# Mutating a nanobody against a bacterial DUF4202 protein

The target was a bacterial DUF4202 domain-containing protein.

Target sequence: MTSSRLTAVLCAIDKINSEDPNQTLVNGHPQANELLYGQYMTSCLEQYFPQSNELLQIAVRAQHIKRWDLKRTEFDEGKAGYYQWRISQGKFHAELTKSLMLENDYSEHEAELTACILRKEQLKTNANTQTLEDVACLVFLQYYFDAFAAKYTEADNEAKIIRIVKKTWGKMSARGHEIALSLTLPNHLATLVGKALAD

Starting nanobody, numbered sequentially like the target: QVQLQESGGGLVQAGGSLRLSCAASGSFLNGNEVGWYRQAPGKQRELLASISVKGKADYADSVKDRFTISRDNAKNTVYLQINSLKPEDTAVYYCNSQDLEEDFDFDSYWGQGTQVTVSS

In silico complex, binder last:
């Protein structure tokens, strides 16, 4: 049963993400990309982690809140710039989500616990942070991997795809791995996953 | 920074046609999904058509029988053929390229837009 304060926060997140100028066509209708992403994240959480508390439900929906506003191109190319961008995004998502929660009857403590999940703090000791990571990886494999893999179809580029799949797999828990193996993937993607797992 | 450049807009009579082009300034990433959007005065920008890296086209219901998106990877260019134009199609038309980078994060690139004006 979804509480009224949870519904209010999820609606506030969706309202913000509906303004994403980047869109995808779904059954002939344009959908804001980050709104769609949040919906995929929530659906995955509900399907595979149905006992999740309200704070994790918020974190999952908010993981990409207003992500388009801080562009990757504002940061240096290369690995260091990528990490700086990821850290900055995590702080931005966490602070915006925390403010929405405080406006909707969540305590400072509850809001800070959610912010820690969004910043991916205490990954090794916080089961909720690990579950957020599992859900993000599963959503990538299910909905975004095909578009990513299509960029890298030559042999040298295949090694990069395999490396990314290995990194994704390494972020996930044992439960996440079980779920990932149950996903229905297109044959060419399943082949790439098989190669990544075989070493 | 990658910049997309739209061209082919202009003034046209109702029932007419235009071919819009989108080319990259500097380098265009052939590994990207490309979309054509429009923004009419006082309205939000809306996606009209997209074309995948593999060439699969998809269309908003509002335009699917009149618009055709295509890509020519040899020329690093994406086209939008817009036919049977109506005054309601008057808008600035934008091209967008979406780049899915490492760790499944999105970034996107927009052009400056090209004006299409359809007179009655």
């Amino acid at each position: 049963m979804t509480s009224s304060r949870l519904t209010a926060v999820l609606c506030a997140i969706d309202k913000i993400n509906s303004e994403d100028p980047n869109q995808t066509l779904v059954n002939g209708h344009p959908q804001a990309n980050e709104l769609l992403y949040g919906q995929y994240m929530t659906s995955c959480l509900e399907q595979y982690f149905p006992q999740s508390n309200e704070l994790l439900q918020i974190a999952v929906r908010a993981q990409h809140i207003k992500r388009w506003d801080l562009k990757r191109t504002e940061f240096d190319e290369g690995k260091a710039g990528y990490y700086q961008w990821r850290i900055s995004q995590g702080k931005f998502h966490a602070e915006l989500t925390k403010s929405l929660m405080l406006e909707n009857d969540y305590s400072e403590h509850e809001a800070e616990l959610t912010a820690c999940i969004l910043r991916k703090e205490q990954l090794k000791t916080n089961a909720n942070t690990q579950t957020l990571e599992d859900v993000a990886c599963l959503v990538f494999l299910q909905y975004y991997f095909d578009a990513f893999a299509a960029k890298y179809t030559e042999a040298d580029n295949e090694a990069k795809i395999i490396r990314i799949v290995k990194k994704t797999w390494g972020k996930m828990s044992a439960r996440g791995h079980e779920i990932a193996l149950s996903l229905t993937l297109p044959n060419h993607l399943a082949t790439l996953v098989g190669k990544a797992l075989a070493d | 920074q990658v910049q997309l450049q739209e061209s082919g807009g202009g003034l046209v009579q109702a029932g007419g046609s235009l071919r819009l082009s989108c080319a990259a300034s500097g380098s265009f990433l052939n590994g990207n999904e490309v979309g054509w959007y429009r923004q009419a005065p006082g309205k939000q920008r809306e996606l009209l058509a997209s074309i995948s890296v593999k060439g699969k086209a998809d269309y908003a219901d509002s335009v699917k029988d009149r618009f055709t998106i295509s890509r020519d990877n040899a020329k690093n260019t994406v086209y939008l053929q817009i036919n049977s134009l109506k005054p309601e199609d008057t808008a600035v038309y934008y091209c967008n390229s979406q780049d899915l980078e490492e760790d499944f994060d999105f970034d996107s690139y927009w052009g400056q837009g090209t004006q299409v004006t359809v007179s009655s």

All structures and binding effects described here were predicted by computation, and none was measured.

## 1. D58E, Y59F, L100G and S108T

In the nanobody's CDR2, Asp58 rested against target Leu25, and Tyr59 grazed Leu25 and Gly28. In CDR3, Leu100 packed against target Tyr144 and Phe148, its backbone hydrogen-bonded to Lys151, while Ser108 hydrogen-bonded to target Asn22.

These mutations were predicted to be strongly unfavorable for binding and were discarded. The variant could not be placed reliably on the target. Stripping leucine from an aromatic patch was a plausible cause, though not an isolated one.

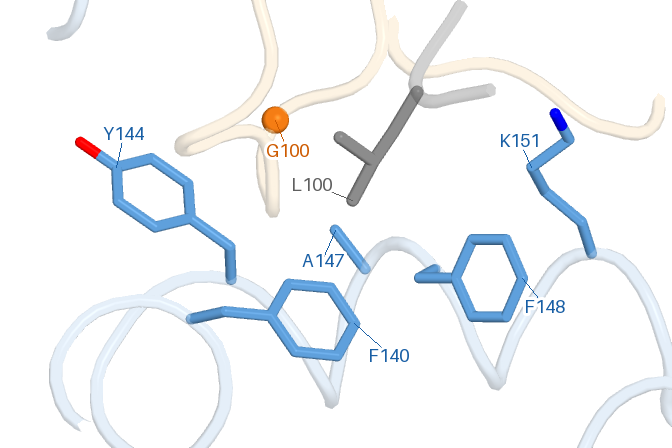
L100G laid onto the parent's pose near target Tyr144, Phe148 and Lys151, with the old side chain gray, the new residue orange and target residues blue. These views use one predicted model apiece and draw its polar contacts as dashes; a bond that most other predictions lack is treated as absent in the text.

## 2. E101G

Glu101 in CDR3 only brushed the target's Phe148 and Lys151.

By the model's reckoning, the E101G variant was a far stronger binder, and it became the parent sequence. Gly101 still skimmed Phe148, and the nanobody lost hydrogen bonds to target Gln23 and Tyr82, so contacts did not explain the gain. Glycine may have allowed the loop a less strained conformation.

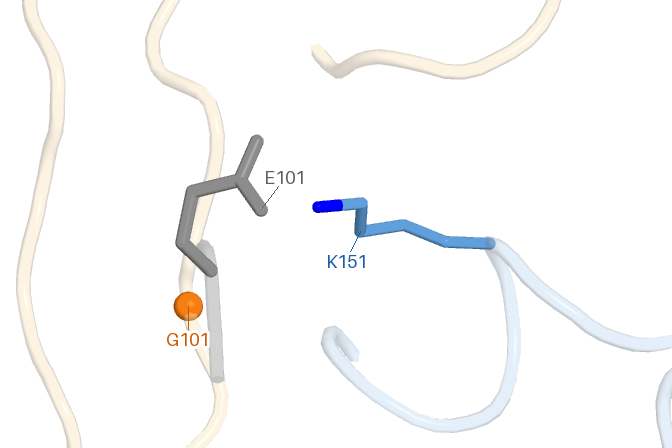
E101G beside target Lys151.

## 3. Y59W, Q98K, E102Y and D105N

Tyr59 lay at the interface's edge. In CDR3, Gln98 hydrogen-bonded to target Asn33, and Glu102 met target Ile164 and paired with Lys167. Asp105 formed salt bridges with target Arg67 and Arg86, hydrogen-bonded to Tyr82 and packed against Trp85.

With these mutations present, the nanobody's predicted hold stayed about the same, and the parent was kept. Trp59 remained peripheral, Lys98 hydrogen-bonded to the backbone of target Gln23, and Tyr102 lay against Ile164 and Lys167. Asn105 hydrogen-bonded to Arg67 and still touched Trp85. New contacts may have offset the lost salt bridges.

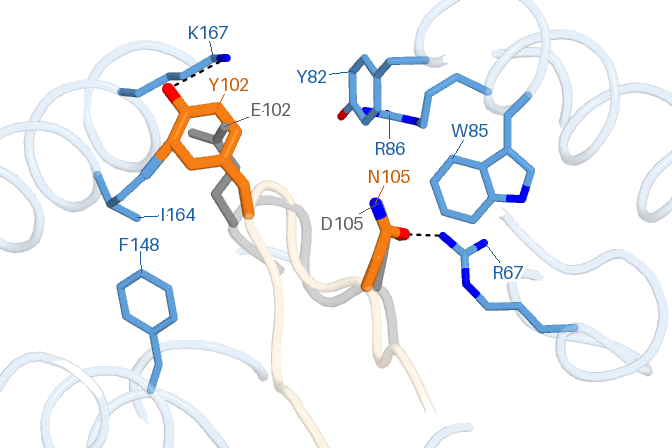
D105N and E102Y with target Arg67, Trp85, Arg86, Ile164 and Lys167.

## 4. D105S and S108A

Asp105 bridged the two target arginines, and Ser108 hydrogen-bonded to target Asn22.

The pair was predicted to be neutral for binding and was not adopted. Ser105 only packed against target Trp85, Ala108 scarcely reached Asn22, and nanobody Trp110 lost its contact with Asn22. The lost polar bonds may have barely repaid the cost of shedding water.

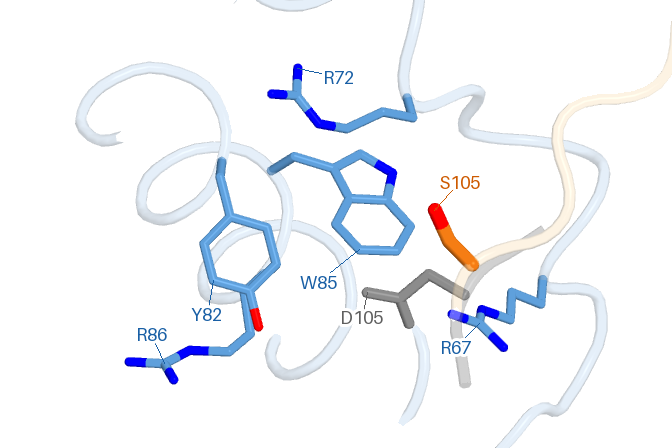
D105S near target Arg67, Trp85 and Arg86.

## 5. D105T

This mutation alone removed the charge that Asp105 presented to target Arg67 and Arg86.

The model rated the variant about as good a binder as the parent sequence, which stayed. Thr105 hydrogen-bonded to Arg67 and packed against it, suggesting that a small polar residue sufficed here.

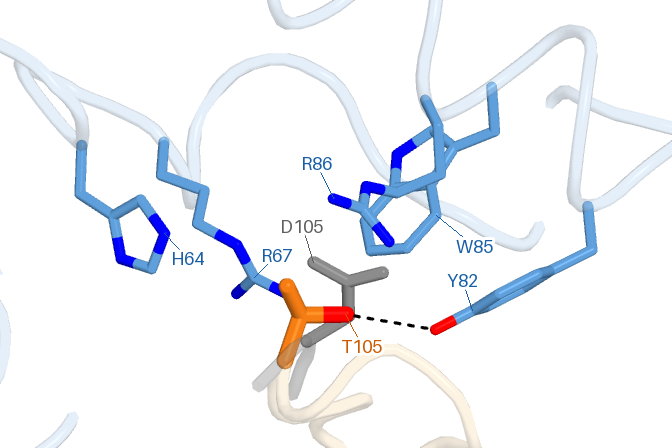
D105T near target Arg67, Tyr82 and Arg86.

## 6. D58A

Asp58 in CDR2 leaned on target Leu25.

With D58A present, the computed hold was essentially unchanged, as was the parent. Ala58 kept the contact, which presumably had no need of a carboxylate, since a leucine side chain offers no polar partner.

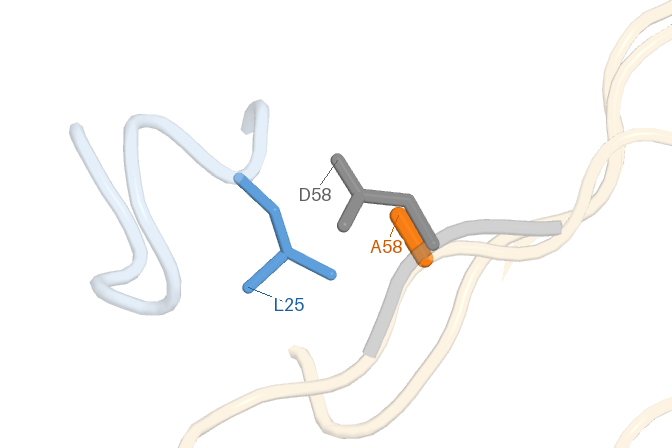
D58A beside target Leu25.

## 7. G101V and F106L

In CDR3, Gly101 skimmed target Phe148, and Phe106 packed against target Tyr144.

The pair was predicted to be unfavorable for binding and was dropped. Val101 and Glu102 now met target Tyr82, while Leu106 left Tyr144 and only grazed Arg67. Nanobody Asn32 gained a hydrogen bond to target Lys151, but Val53 lost target Ala150. Either a loop stiffened by branched valine or the missing aromatic ring could have been responsible.

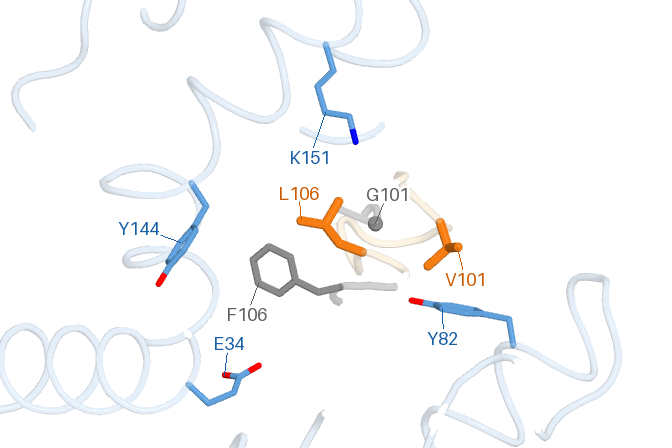
F106L and G101V with target Tyr82, Tyr144 and Lys151.

## 8. S108T

Ser108, late in CDR3, hydrogen-bonded to target Asn22.

By the model's reckoning, the S108T variant bound about as well as the parent sequence, which was retained. Thr108 traded the hydrogen bond for packing against Asn22, again suggesting that the bond was dispensable.

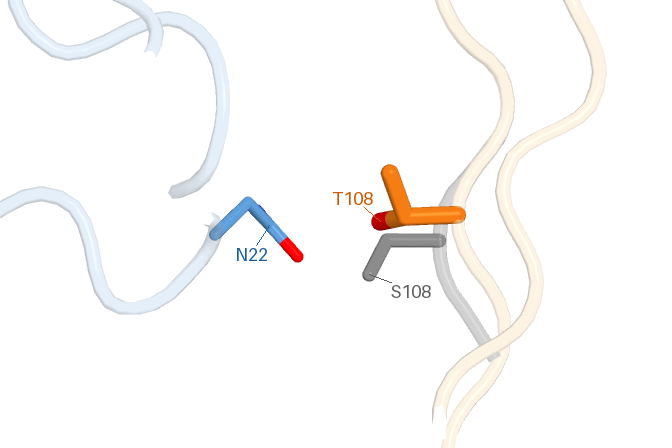
S108T beside target Asn22.

## 9. V53P, G55S, D58A and D105S

In CDR2, Val53 packed against target Ala150 and Lys151, Gly55 had no lasting contact, and Asp58 touched target Leu25. In CDR3, Asp105 paired with the two target arginines.

With all four mutations present, the predicted hold tightened, and this variant became the parent sequence. Pro53 and Ala58 preserved their predecessors' contacts, Ser55 still made none, and Ser105 hydrogen-bonded to and packed against target Arg67. Nanobody Leu100 gained target Ala147, and Tyr109 gained target Thr73. Because D58A and D105S had appeared in neutral variants, a reshaped CDR2 was a possible explanation, but no single mutation could be credited.

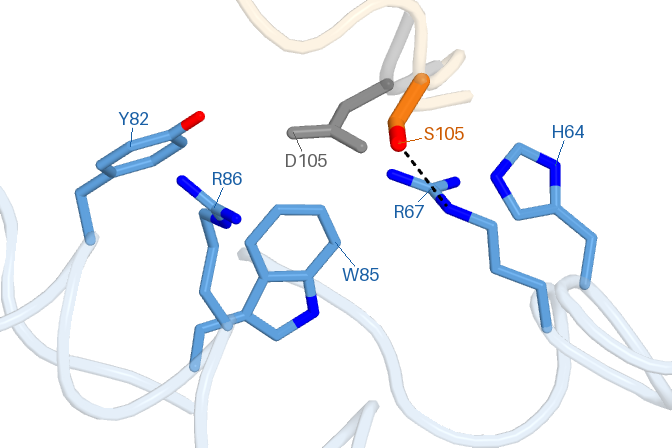
D105S with target His64, Arg67 and Arg86.

## 10. E102D

Glu102 in CDR3 lay against target Phe148 and Ile164 and formed salt bridges with Arg163 and Lys167.

E102D was predicted to be neutral for binding and was not kept. The shorter Asp102 lost both bridges but kept the packing and hydrogen-bonded to target Tyr82. The bridges probably contributed little.

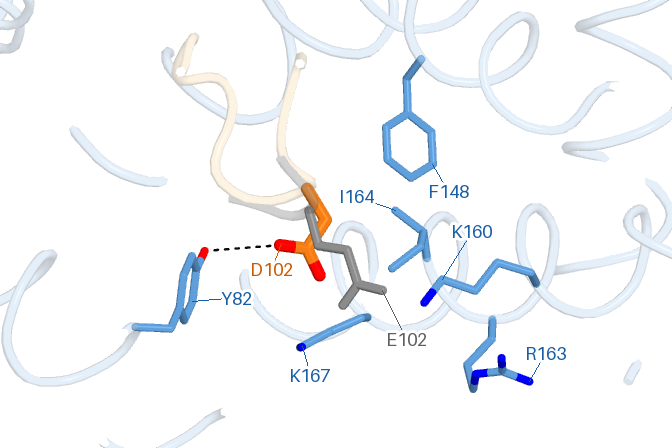
E102D among target Tyr82, Phe148, Arg163, Ile164 and Lys167.

## 11. F104G and S108A

In CDR3, Phe104 nestled against target Ala136, Cys137, Phe140 and Thr168, and Ser108 hydrogen-bonded to target Asn22.

The model rated this variant a stronger binder, and it became the parent sequence. Gly104 only brushed the target's Tyr37, His64, Phe140 and Tyr144, and Ala108 scarcely touched Asn22. However, nanobody Asp103 gained a salt bridge to target Arg67, and Phe106 settled against target Asn33. Removing the ring may have let the loop reseat, although F104G was never tested alone.

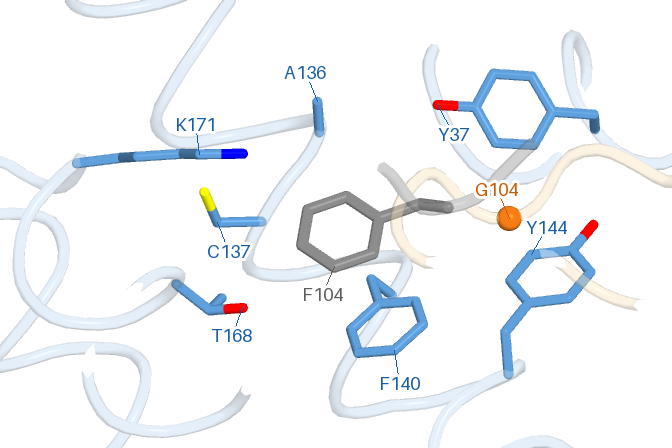
F104G among target Tyr37, Ala136, Cys137, Phe140, Tyr144 and Thr168.

## 12. Y109A

Tyr109, at the end of CDR3, made only glancing contact with target Thr73.

With Y109A present, the predicted hold stayed level, and the parent remained. Ala109 had no persistent contact, so the ring had apparently added little.

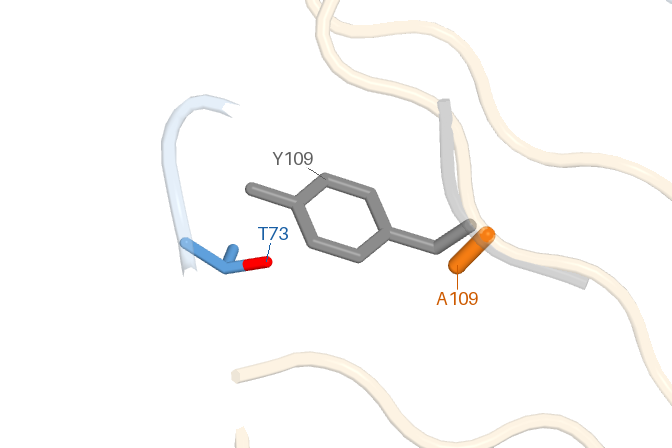
Y109A near target Thr73.

## 13. P53D, Y59F, L100I and A108V

Pro53 now only grazed target Ala150, while Tyr59 brushed target Leu25 and Gly28, and Ala108 skimmed target Asn22. Leu100 packed against target Tyr144, Ala147 and Phe148, its backbone bonded to Lys151.

The combination was predicted to be strongly unfavorable for binding and was rejected. Phe59 and Ile100 kept the old contacts, Asp53 packed against Ala150, and Val108 against Asn22. Nanobody Asn96 and Ser105 lost their hydrogen bonds to target Asn22 and Arg67, respectively. These shifts hardly explained so large a loss, which might have reflected a charge beside nonpolar Ala150 or isoleucine's different branching.

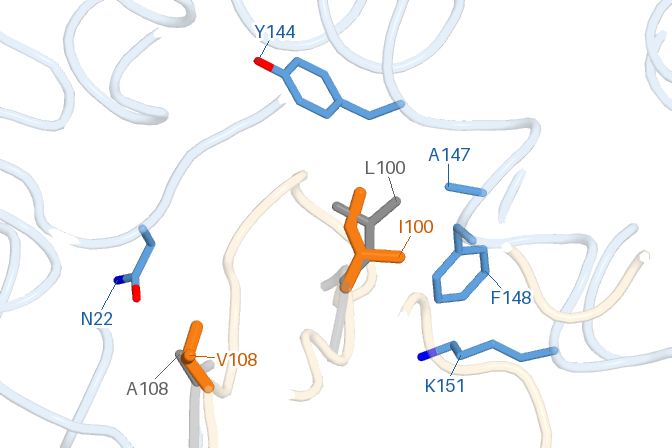
L100I and A108V with target Asn22, Tyr144, Ala147 and Phe148.

## 14. E102S

Glu102 touched target Phe148 and Ile164 and paired with Lys167.

By the model's reckoning, the E102S variant was about as good a binder as the parent sequence, which stayed. Ser102 lay against target Phe140 and Phe148, further suggesting that this position needed no charge.

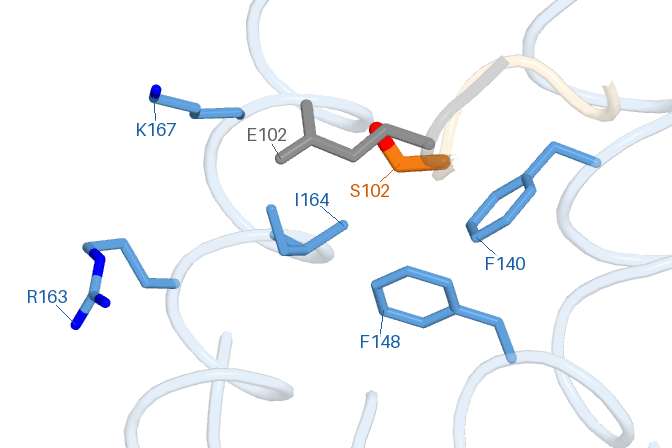
E102S near target Phe140, Phe148, Ile164 and Lys167.

## 15. K54V, L100F, G104A and Y109E

Lys54 in CDR2 packed against target Ala150 and Thr153, and Leu100 occupied the patch at target Tyr144, Ala147 and Phe148. Gly104 lightly touched target Phe140 and nearby residues, as Tyr109 did target Thr73.

With these mutations present, the predicted hold loosened sharply, and they were discarded. No dependable binding arrangement emerged. Phenylalanine may have fitted leucine's site poorly, but the other mutations could also have contributed.

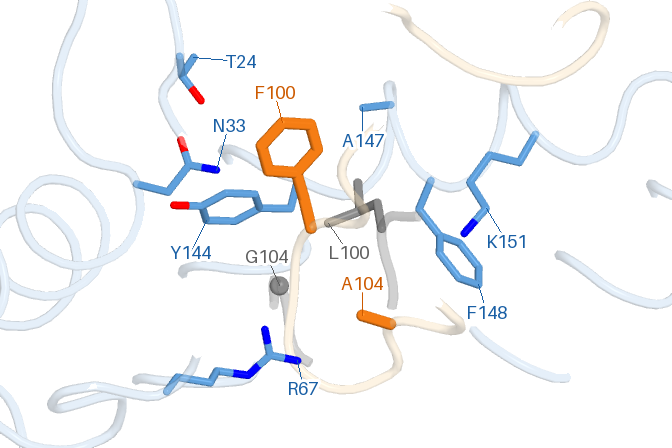
L100F and G104A with target Arg67, Tyr144, Ala147 and Phe148.

## 16. Y59Q

Tyr59 in CDR2 grazed target Leu25 and Gly28.

Y59Q was predicted to be neutral for binding and was not adopted. Gln59 only brushed Leu25, and neighboring Ala58 lost its packing against that residue, suggesting that this rim contributed little.

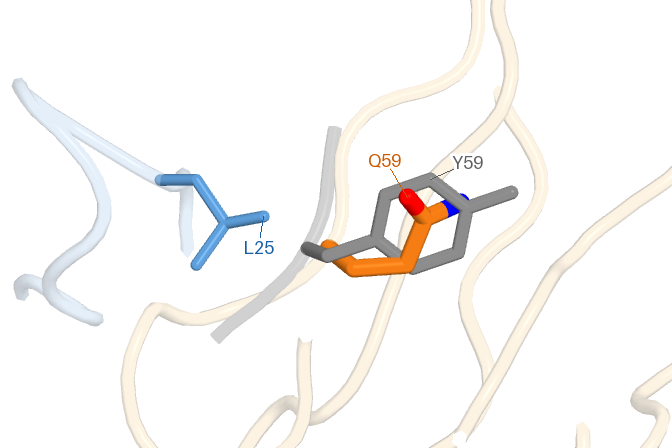
Y59Q beside target Leu25.

## 17. Y59M

Here a flexible, nonpolar side chain replaced Tyr59 beside target Leu25 and Gly28.

The model rated the variant level with the parent sequence, which was retained. Met59 made the same faint contacts, probably too slight for its chemistry to matter.

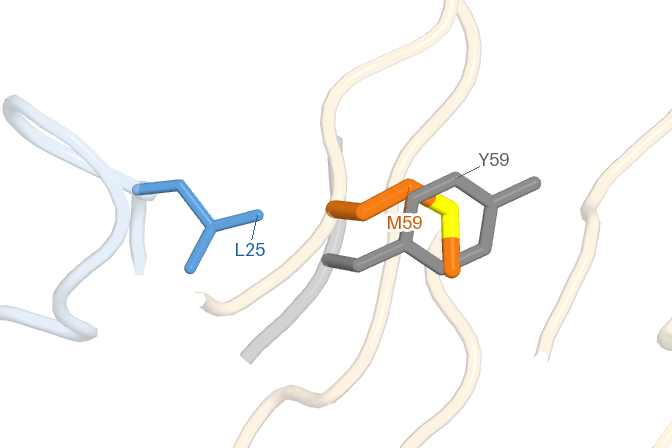
Y59M beside target Leu25.

## 18. Y59K, D99A, E102Y and Y109G

Tyr59 and Tyr109 were peripheral. In CDR3, Asp99 formed a salt bridge with target Lys151, and Glu102 formed one with target Lys167.

With these mutations present, the predicted hold was about unchanged, and the parent stayed. Lys59 remained marginal, Ala99 and Gly109 made no lasting contact, and Tyr102 kept the packing against target Phe148 and Ile164. Nearby contacts shifted: Leu100 traded packing on target Tyr144 for Lys151, and Asn96 and Gln98 lost hydrogen bonds to target Asn22 and Gln23. Both salt bridges appeared expendable, though new packing may have compensated.

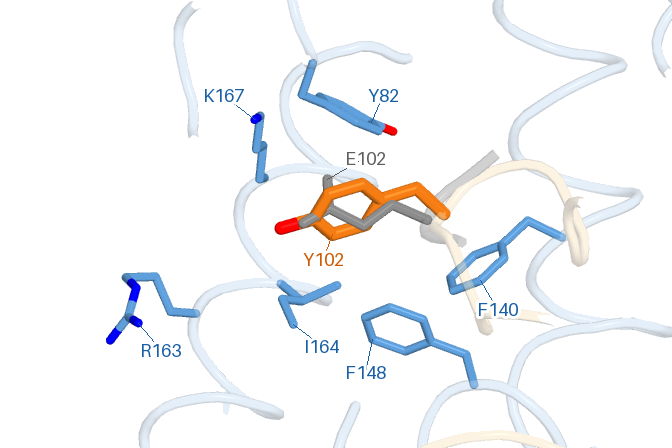
E102Y among target Phe148, Ile164 and Lys167.

## The final design and what the target favored

Variant 11 was the best overall and was predicted to bind far more strongly than the start. It carried V53P, G55S, D58A, E101G, F104G, D105S and S108A.

Final sequence: QVQLQESGGGLVQAGGSLRLSCAASGSFLNGNEVGWYRQAPGKQRELLASISPKSKAAYADSVKDRFTISRDNAKNTVYLQINSLKPEDTAVYYCNSQDLGEDGSFDAYWGQGTQVTVSS

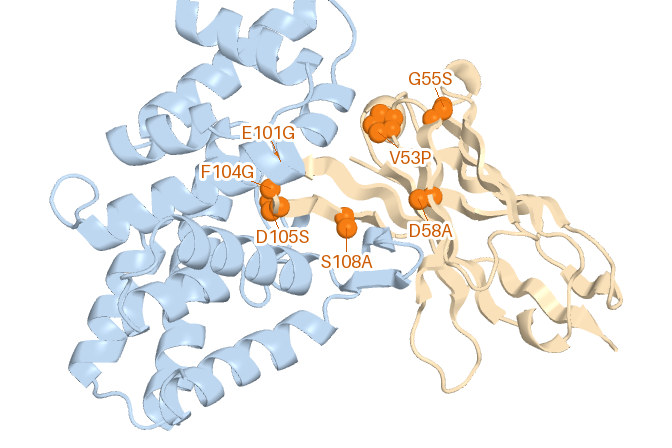
The final complex, with the target pale blue, the nanobody pale orange and side chains differing from the start as orange spheres.

In the predicted complex, nanobody framework residues Tyr37, Arg45, Leu47 and Asp61 hydrogen-bonded to target Gln23 or Gly28, with Leu47 also packing along the adjoining strands. These positions were never mutated. CDR3 supplied most of the remaining interface, including Leu100 on target Tyr144, Ala147 and Phe148, and Asp103 paired with target Arg67 and Arg86.

The predictions favored leucine at nanobody position 100: every variant replacing it fared far worse, although each carried other mutations. They most clearly favored glycine at 101, and supported glycine at 104 together with alanine at 108. Proline at 53 and serine at 55 were favored only within their group of mutations. Small polar residues sufficed at 105, while 58, 59, 102 and 109 tolerated varied side chains.

Overall, the predictions favored preserving the leucine contact and giving CDR3 freedom to settle around it. They argued against adding bulk at 101 while removing the ring at 106, and gave little reason to pursue salt bridges at 99, 102 or 105.